Target, a DUF2958 domain-containing protein: MELMTREMEGKLKSFPFYSQDGKGDDAIVVMKFFNPYGLGTWYVLEAEKQENGDYLFFGYVESPITPEFNEYGYFSLSELENLKIPIKINGITVSYGRIERDLYFERVRIGDIIGN

Starting minibinder, 91 residues: MEKAKLNMNKERLEKLKSLKSPEEKAKFLLKIFRETFNKIAKEVKESKDSKEEKAKKLFKAREELKEQAYEYGSNGLVKTAFALIIPVKVN

Folding the sequences together gives this model.
């Protein structure tokens, strides 16, 4: 699945870095990435396109590595695109899954997601 | 100009060496990476740099910190953990 599309780039133009400062729980989540095989969810609030075509995002991360530290932070499009999720049978990796973008995601307040 | 540096002191280095599994090492390094980068991101946000310079600084710092975390991890498993997915075994 393609994580970034021209449509999504257009939606992100209204949400550059710092554009939602001061909104707190009322900040709008523009898009969502997720691991379809387990833990890991990335909610995007703000983005900046880089000269090499990558994106740096600011958002809320429900971490697959440190679930006790769900927090706001930064992550890049290339980091998500390069993720390979080992799918194991009897301890043996048989294939690799990928991060997906939630195609049915509707814009919501971040507060409605994190239970405020 | 100045290269970003992971906030790694002697106590943290000893903690890292005491961890037995590659997964726990990766979690510890990721925690230090997040702490360090978030501090840099706050300083960049508060700077007088242009929007374009701020984004460039954040991207560069993030890449420099990732390289250092890989060096401390000394193996491919740290790189996999920075891909943010570690397989979880269920009993």
């Amino acid at each position: 699945m393609e994580l970034m599309t021209r449509e999504m780039e257009g939606k992100l133009k209204s949400f550059p870095f710092y554009s939602q400062d001061g909104k707190g729980d009322d900040a709008i989540v523009v898009m969502k990435f997720f691991n379809p095989y387990g833990l890991g969810t990335w909610y995007v609030l703000e983005a900046e396109k880089q000269e090499n075509g990558d994106y740096l995002f600011f958002g809320y991360v429900e971490s697959p590595i440190t679930p006790e530290f769900n927090e706001y932070g930064y992550f890049s499009l290339s980091e998500l695109e390069n993720l390979k999720i080992p799918i194991k049978i009897n301890g043996i990796t048989v294939s690799y899954g990928r991060i997906e973008r939630d195609l049915y995601f509707e814009r919501v307040r971040i507060g409605d997601i994190i239970g405020n | 100009m100045e290269k970003a540096k992971l906030n790694m002191n002697k106590e943290r280095l000893e903690k890292l060496k005491s961890l037995k599994s590659p997964e726990e090492k990766a979690k510890f390094l990721l925690k230090i990476f997040r702490e360090t980068f978030n501090k840099i991101a706050k300083e960049v946000k508060e700077s007088k740099d242009s929007k374009e310079e701020k984004a460039k600084k954040l991207f560069k710092a993030r890449e420099e910190l990732k390289e250092q975390a890989y060096e401390y991890g000394s193996n491919g498993l740290v790189k996999t953990a920075f891909a943010l997915i570690i397989p979880v075994k269920v009993n």

The site combined aromatic target residues (F17, Y18, Y74), acidic ones (D21, E48, E51, D54, E79) and a nonpolar patch (P64, I65, L83). Binder helices 2 and 3 faced the first two groups, and helix 4 faced the patch. All structures and binding effects came from computation rather than measurement. Each mutant was compared with its parent, the best design up to that point.

## K45I and A81L

Binder K45, in helix 2, lay against target Y18 and formed a salt bridge with D21, while A81, in helix 4, grazed target I65. The predicted grip on the target loosened sharply. No reliable pose emerged. Isoleucine cannot form a salt bridge, but either replacement could have been responsible.

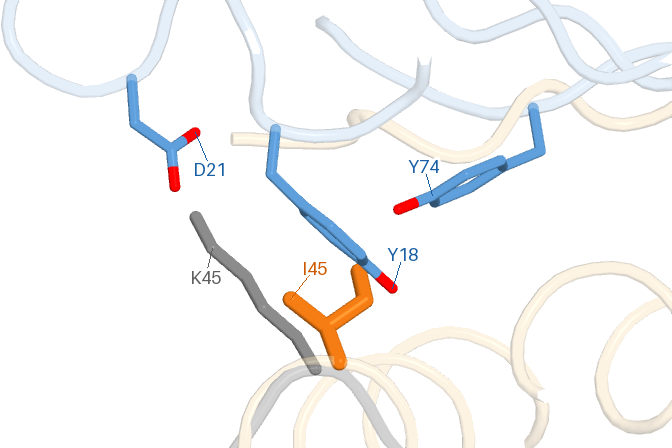
K45I overlaid on the parent's pose, with the old side chain gray, the new one orange and target Y18, D21 and Y74 blue. Each close-up shows one of several predicted models, with close polar atoms joined by dashes; the text goes by what most predictions agree on, which may be fewer bonds.

## K51P

Binder K51, early in helix 3, only brushed target P16 and E48. K51P was likely a large improvement, and the mutant became the parent. Proline rested on target F17 and Y18, and binder R62 and K66 settled against target E79. Its compact ring probably suited the aromatic pair better than a flexible, charged chain did.

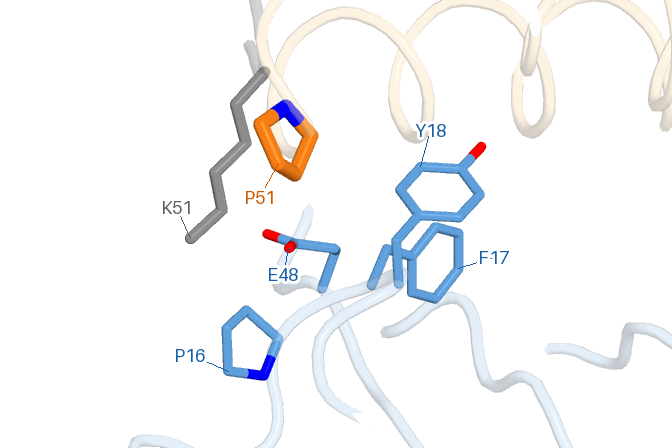
K51P with target P16, F17, Y18 and E48.

## A55H and R62W

In helix 3, A55 sat against target F17 and E48, while R62 hydrogen-bonded to the backbone of target Y74 and paired with E79. The mutant registered a large predicted regression from the parent. It could not be placed with confidence. Crowding at position 55 and loss of arginine's polar bonds were both plausible causes.

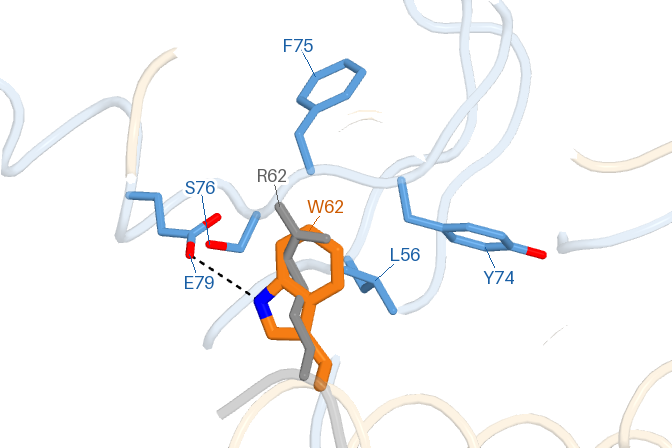
R62W with target L56, Y74, S76 and E79.

## K56Y, P87F and N91W

K56, in helix 3, formed a salt bridge with target E51. P87, in helix 4, skimmed target Y74, and the terminal N91 had no stable partner. The mutant looked like a far worse binder in the model. Its pose shifted, Y56 only grazed target Q50, and neither F87 nor W91 made lasting contact. The binder's P51 and K66 also lost packing against target Y18 and E79, respectively. The added aromatics apparently offered little in return.

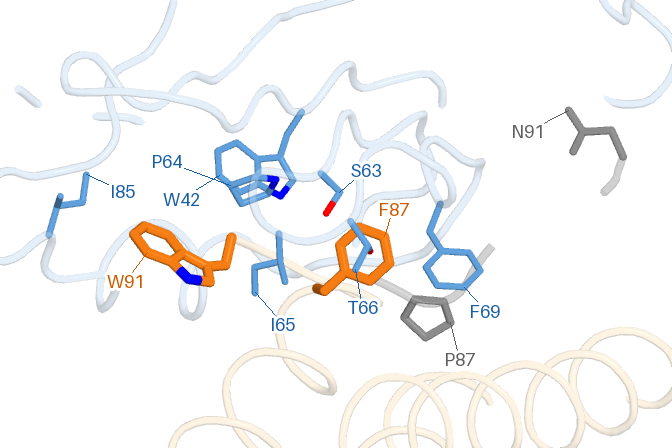
P87F and N91W with target W42, I65 and F69, the parent overlaid on the mutant's pose.

## G73L, V78D and I85M

Neither G73, in a binder loop, nor V78 and I85, in helix 4, touched the target consistently. With these replacements, computed binding appeared enhanced, and all three were carried forward. Only M85 gained a contact, with target I65. Flexible, nonpolar methionine may have reached the patch more easily than isoleucine, although its contribution was not isolated.

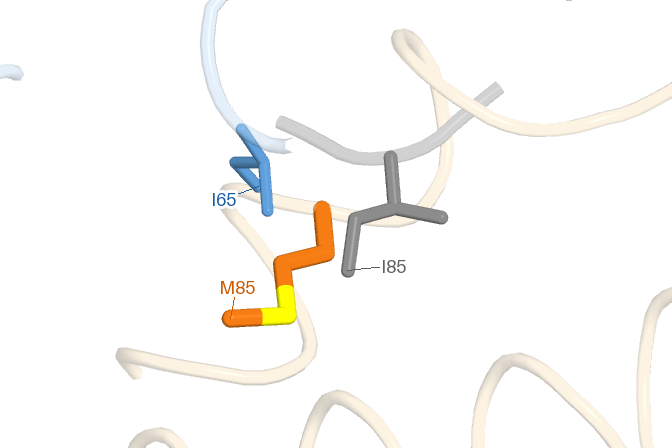
I85M with target I65.

## P51M

Binder P51 rested on target F17 and Y18. When P51M was modeled, the complex was strongly destabilized. Methionine kept F17 but lost Y18. Binder L58 gained contact with target F17, while F59 lost target N52 and K66 lost its packing on target E79. Nonpolar character alone seemed unable to substitute for proline's shape and rigidity.

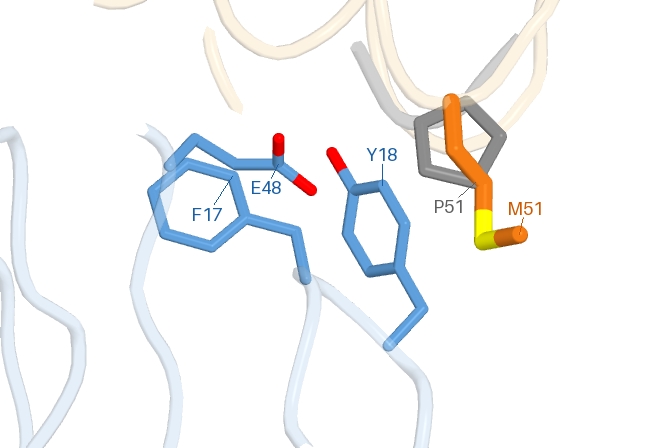
P51M with target F17, Y18 and E48.

## A41P, A55Y and K89Y

A41, in helix 2, grazed target Y74, and A55 sat against target F17 and E48. K89, in the binder's tail, brushed target T66, F69 and E71. The mutant's modeled grip was far looser, and no dependable pose was found. Proline may have disrupted helix 2, or tyrosine may have overfilled the space at position 55.

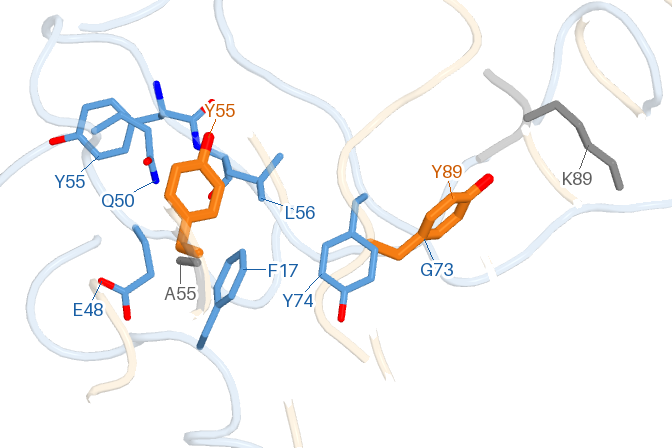
A55Y and K89Y overlaid on the parent's pose, with target F17, E48, G73 and Y74.

## K66N

K66, in helix 3, lay against target E79 and formed a salt bridge with it. K66N was likely a major setback. Asparagine hydrogen-bonded to E79, but the pose shifted, bringing binder K31 onto target F69 and taking M85 off target I65. A short, neutral amide seemed a poor substitute for lysine's reach and charge.

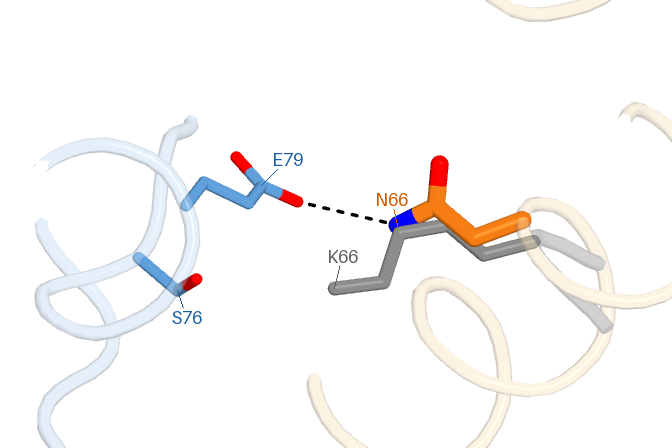
K66N with target S76 and E79.

## K45I, A55T and V90M

Binder K45 engaged target Y18 and D21, A55 met target F17 and E48, and V90, in the tail, skimmed target Y72, G73 and Y74. The prediction was a steep regression from the parent, with no trustworthy pose. Loss of the salt bridge or a branched side chain at position 55 could have accounted for it, but the effects were not separable.

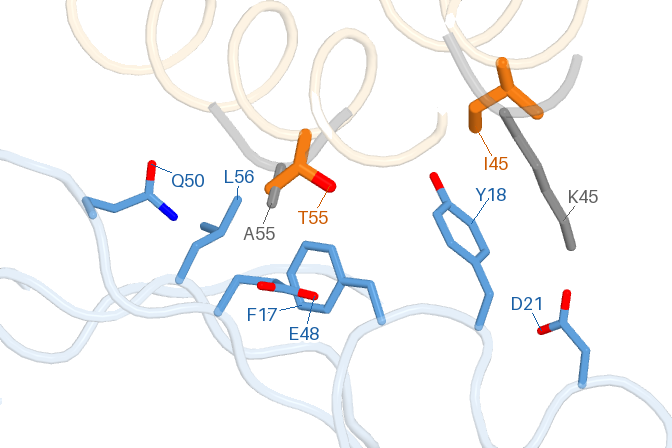
A55T and K45I with target F17, Y18, D21 and E48.

## F59R and L84D

F59, in helix 3, lay across target Q50, N52, D54 and L56, and L84, in helix 4, touched target L83. The mutant looked like a much poorer binder in the prediction. Its placement was uncertain. Both replacements put charges where nonpolar side chains had packed, which probably made burial costly.

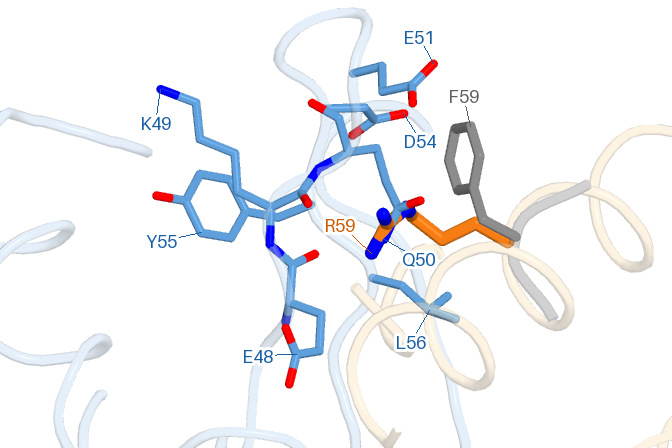
F59R overlaid on the parent's pose, with target Q50, D54 and L56.

## R62V and L84W

Binder R62 held target E79 and the Y74 backbone, while L84 leaned on target L83. With both replaced, predicted binding appeared greatly diminished. No convincing pose resulted. Valine could make neither of arginine's polar bonds, and tryptophan may have been too bulky at position 84.

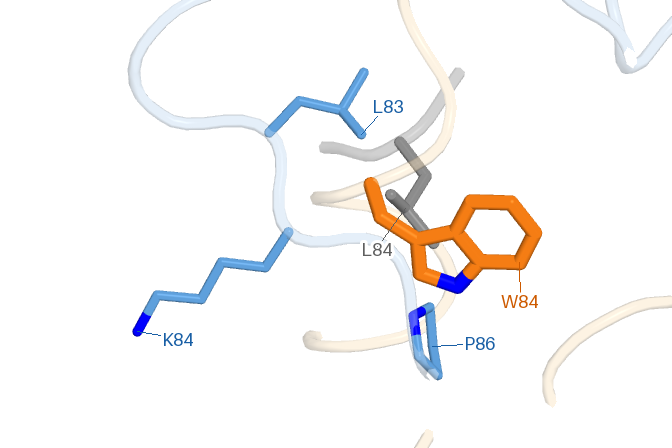
L84W with target L83, K84 and P86.

## P51K

This replacement restored the starting lysine where proline lay against target F17 and Y18. When P51K was modeled, the complex was destabilized. Lysine made only glancing contact with target F17, Y18 and E48, supporting the inference that proline fitted the aromatic pair more closely.

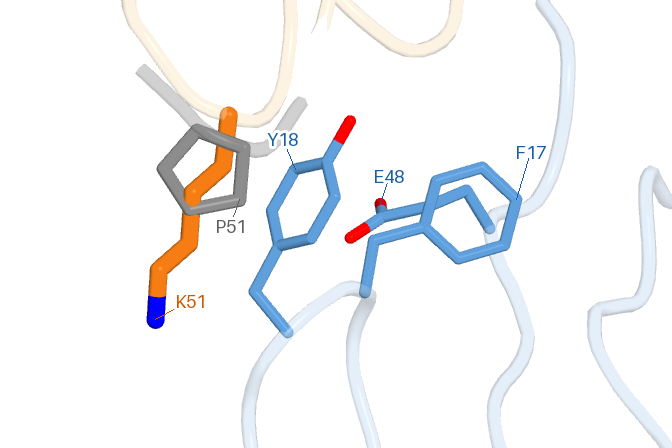
P51K with target F17, Y18 and E48.

## K45L, P51K and P87I

Binder K45 engaged target Y18 and D21, and P51 met target F17 and Y18. In this parent, P87 nestled against target W42, E79 and L83, with a backbone hydrogen bond to W42. The computed grip loosened greatly. L45 touched target Y74 instead, K51 kept both aromatic contacts, and I87 lost only L83. Binder F37 lost its packing on target Y74, and R62 its hydrogen bond there. These losses and the missing D21 salt bridge probably contributed, though no single replacement could be blamed.

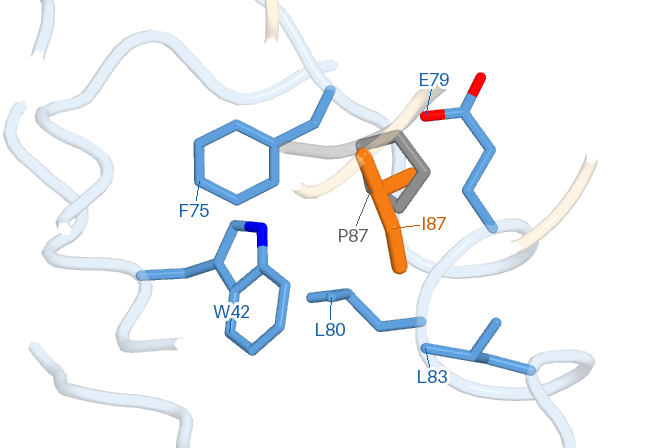
P87I with target W42, E79 and L83.

## P87M

Binder P87, which contacted target W42, E79 and L83, was here replaced alone. P87M was likely a wash, and the parent kept proline. Methionine retained only the L83 contact, without the backbone hydrogen bond to W42. The contacts did not explain why this was tolerated.

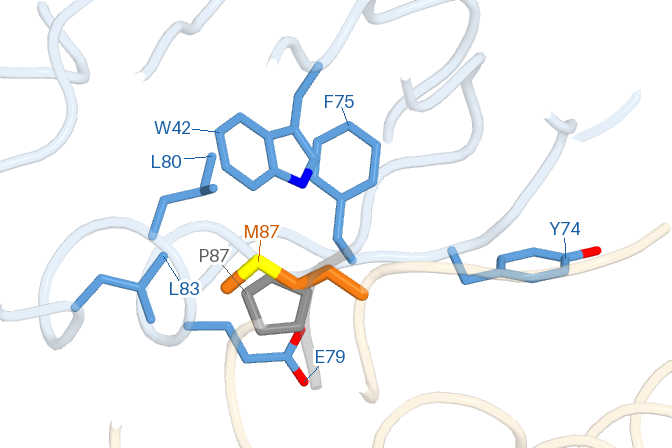
P87M with target W42, E79, L80 and L83.

## R34Y and V88W

R34, in helix 2, formed a salt bridge with target E71, and V88, in helix 4, touched target W42, S63, P64 and I65. The mutant registered a predicted improvement, and both replacements were kept. Y34 merely grazed target Y74, whereas W88 lay against target W42, P64, I65 and L83 and made a backbone hydrogen bond with S63. Binder K89 and V90 gained packing on target G73 and I65, respectively, while K66 lost its packing on target E79 but kept the salt bridge. Tryptophan plausibly filled the nonpolar patch better, although neither replacement was tested alone.

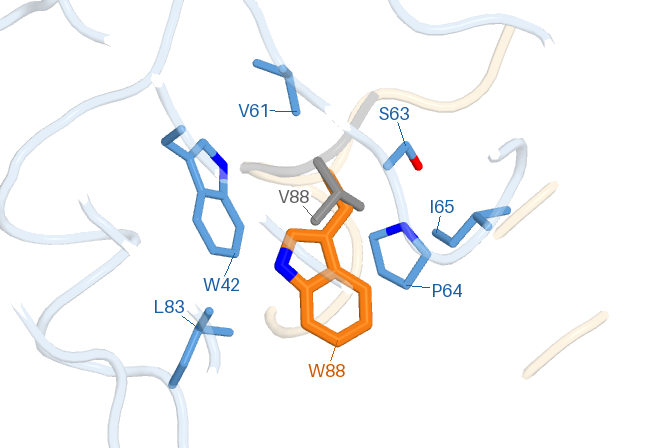
V88W with target W42, S63, P64, I65 and L83.

## A55R

The methyl group of binder A55 sat against target F17 and E48. In the model, A55R looked like a far worse binder than the parent. No reliable pose was obtained. Despite the acidic neighbor, the space was probably too tight for arginine, consistent with the mutants that had carried histidine, tyrosine or threonine here among other replacements.

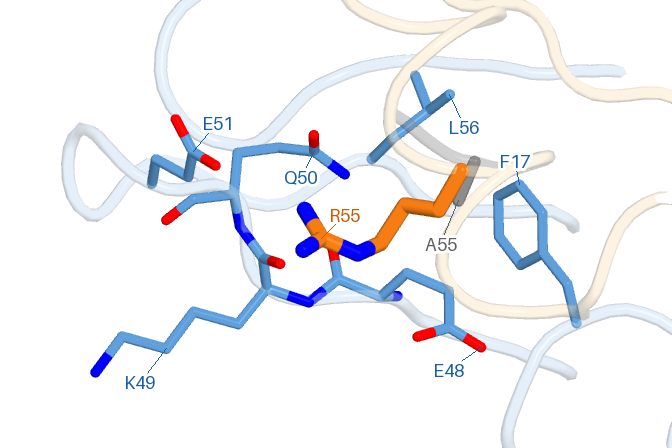
A55R overlaid on the parent's pose, with target F17, E48, Q50 and L56.

## The best design and the target's preferences

The best design carried R34Y, K51P, G73L, V78D, I85M and V88W, and was predicted to bind far better than the start, with a confidently modeled interface.

Its sequence: MEKAKLNMNKERLEKLKSLKSPEEKAKFLLKIFYETFNKIAKEVKESKDSPEEKAKKLFKAREELKEQAYEYLSNGLDKTAFALMIPWKVN

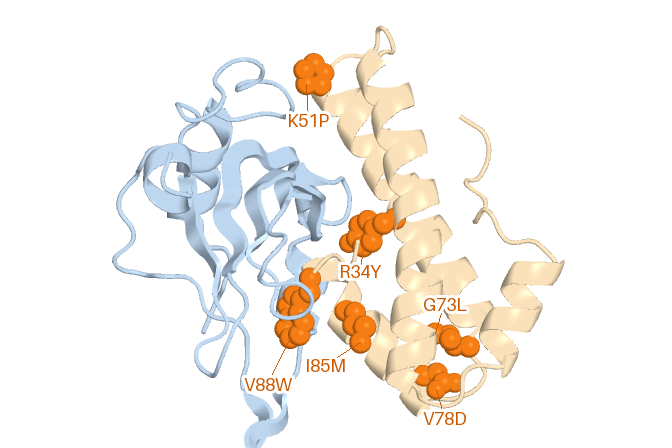
The final complex, with the target pale blue, the binder pale orange and side chains that differ from the start as orange spheres.

The predictions favored compact binder residues beside target F17: proline at 51 and alanine at 55. They also favored long, positive side chains facing the target's acids, most clearly K66 at target E79. Support for R62 at target E79, K45 at target D21 and K56 at target E51 came only from combined replacements. The same caveat applied to nonpolar packing by F59 near target L56, and by L84, M85 and W88 on the patch formed by target W42, P64, I65 and L83. Binder position 87 tolerated methionine. The predictions argued against enlarging A55, replacing P51, removing the charges that paired with target D21 and E79, or placing charges at binder positions 59 and 84 together.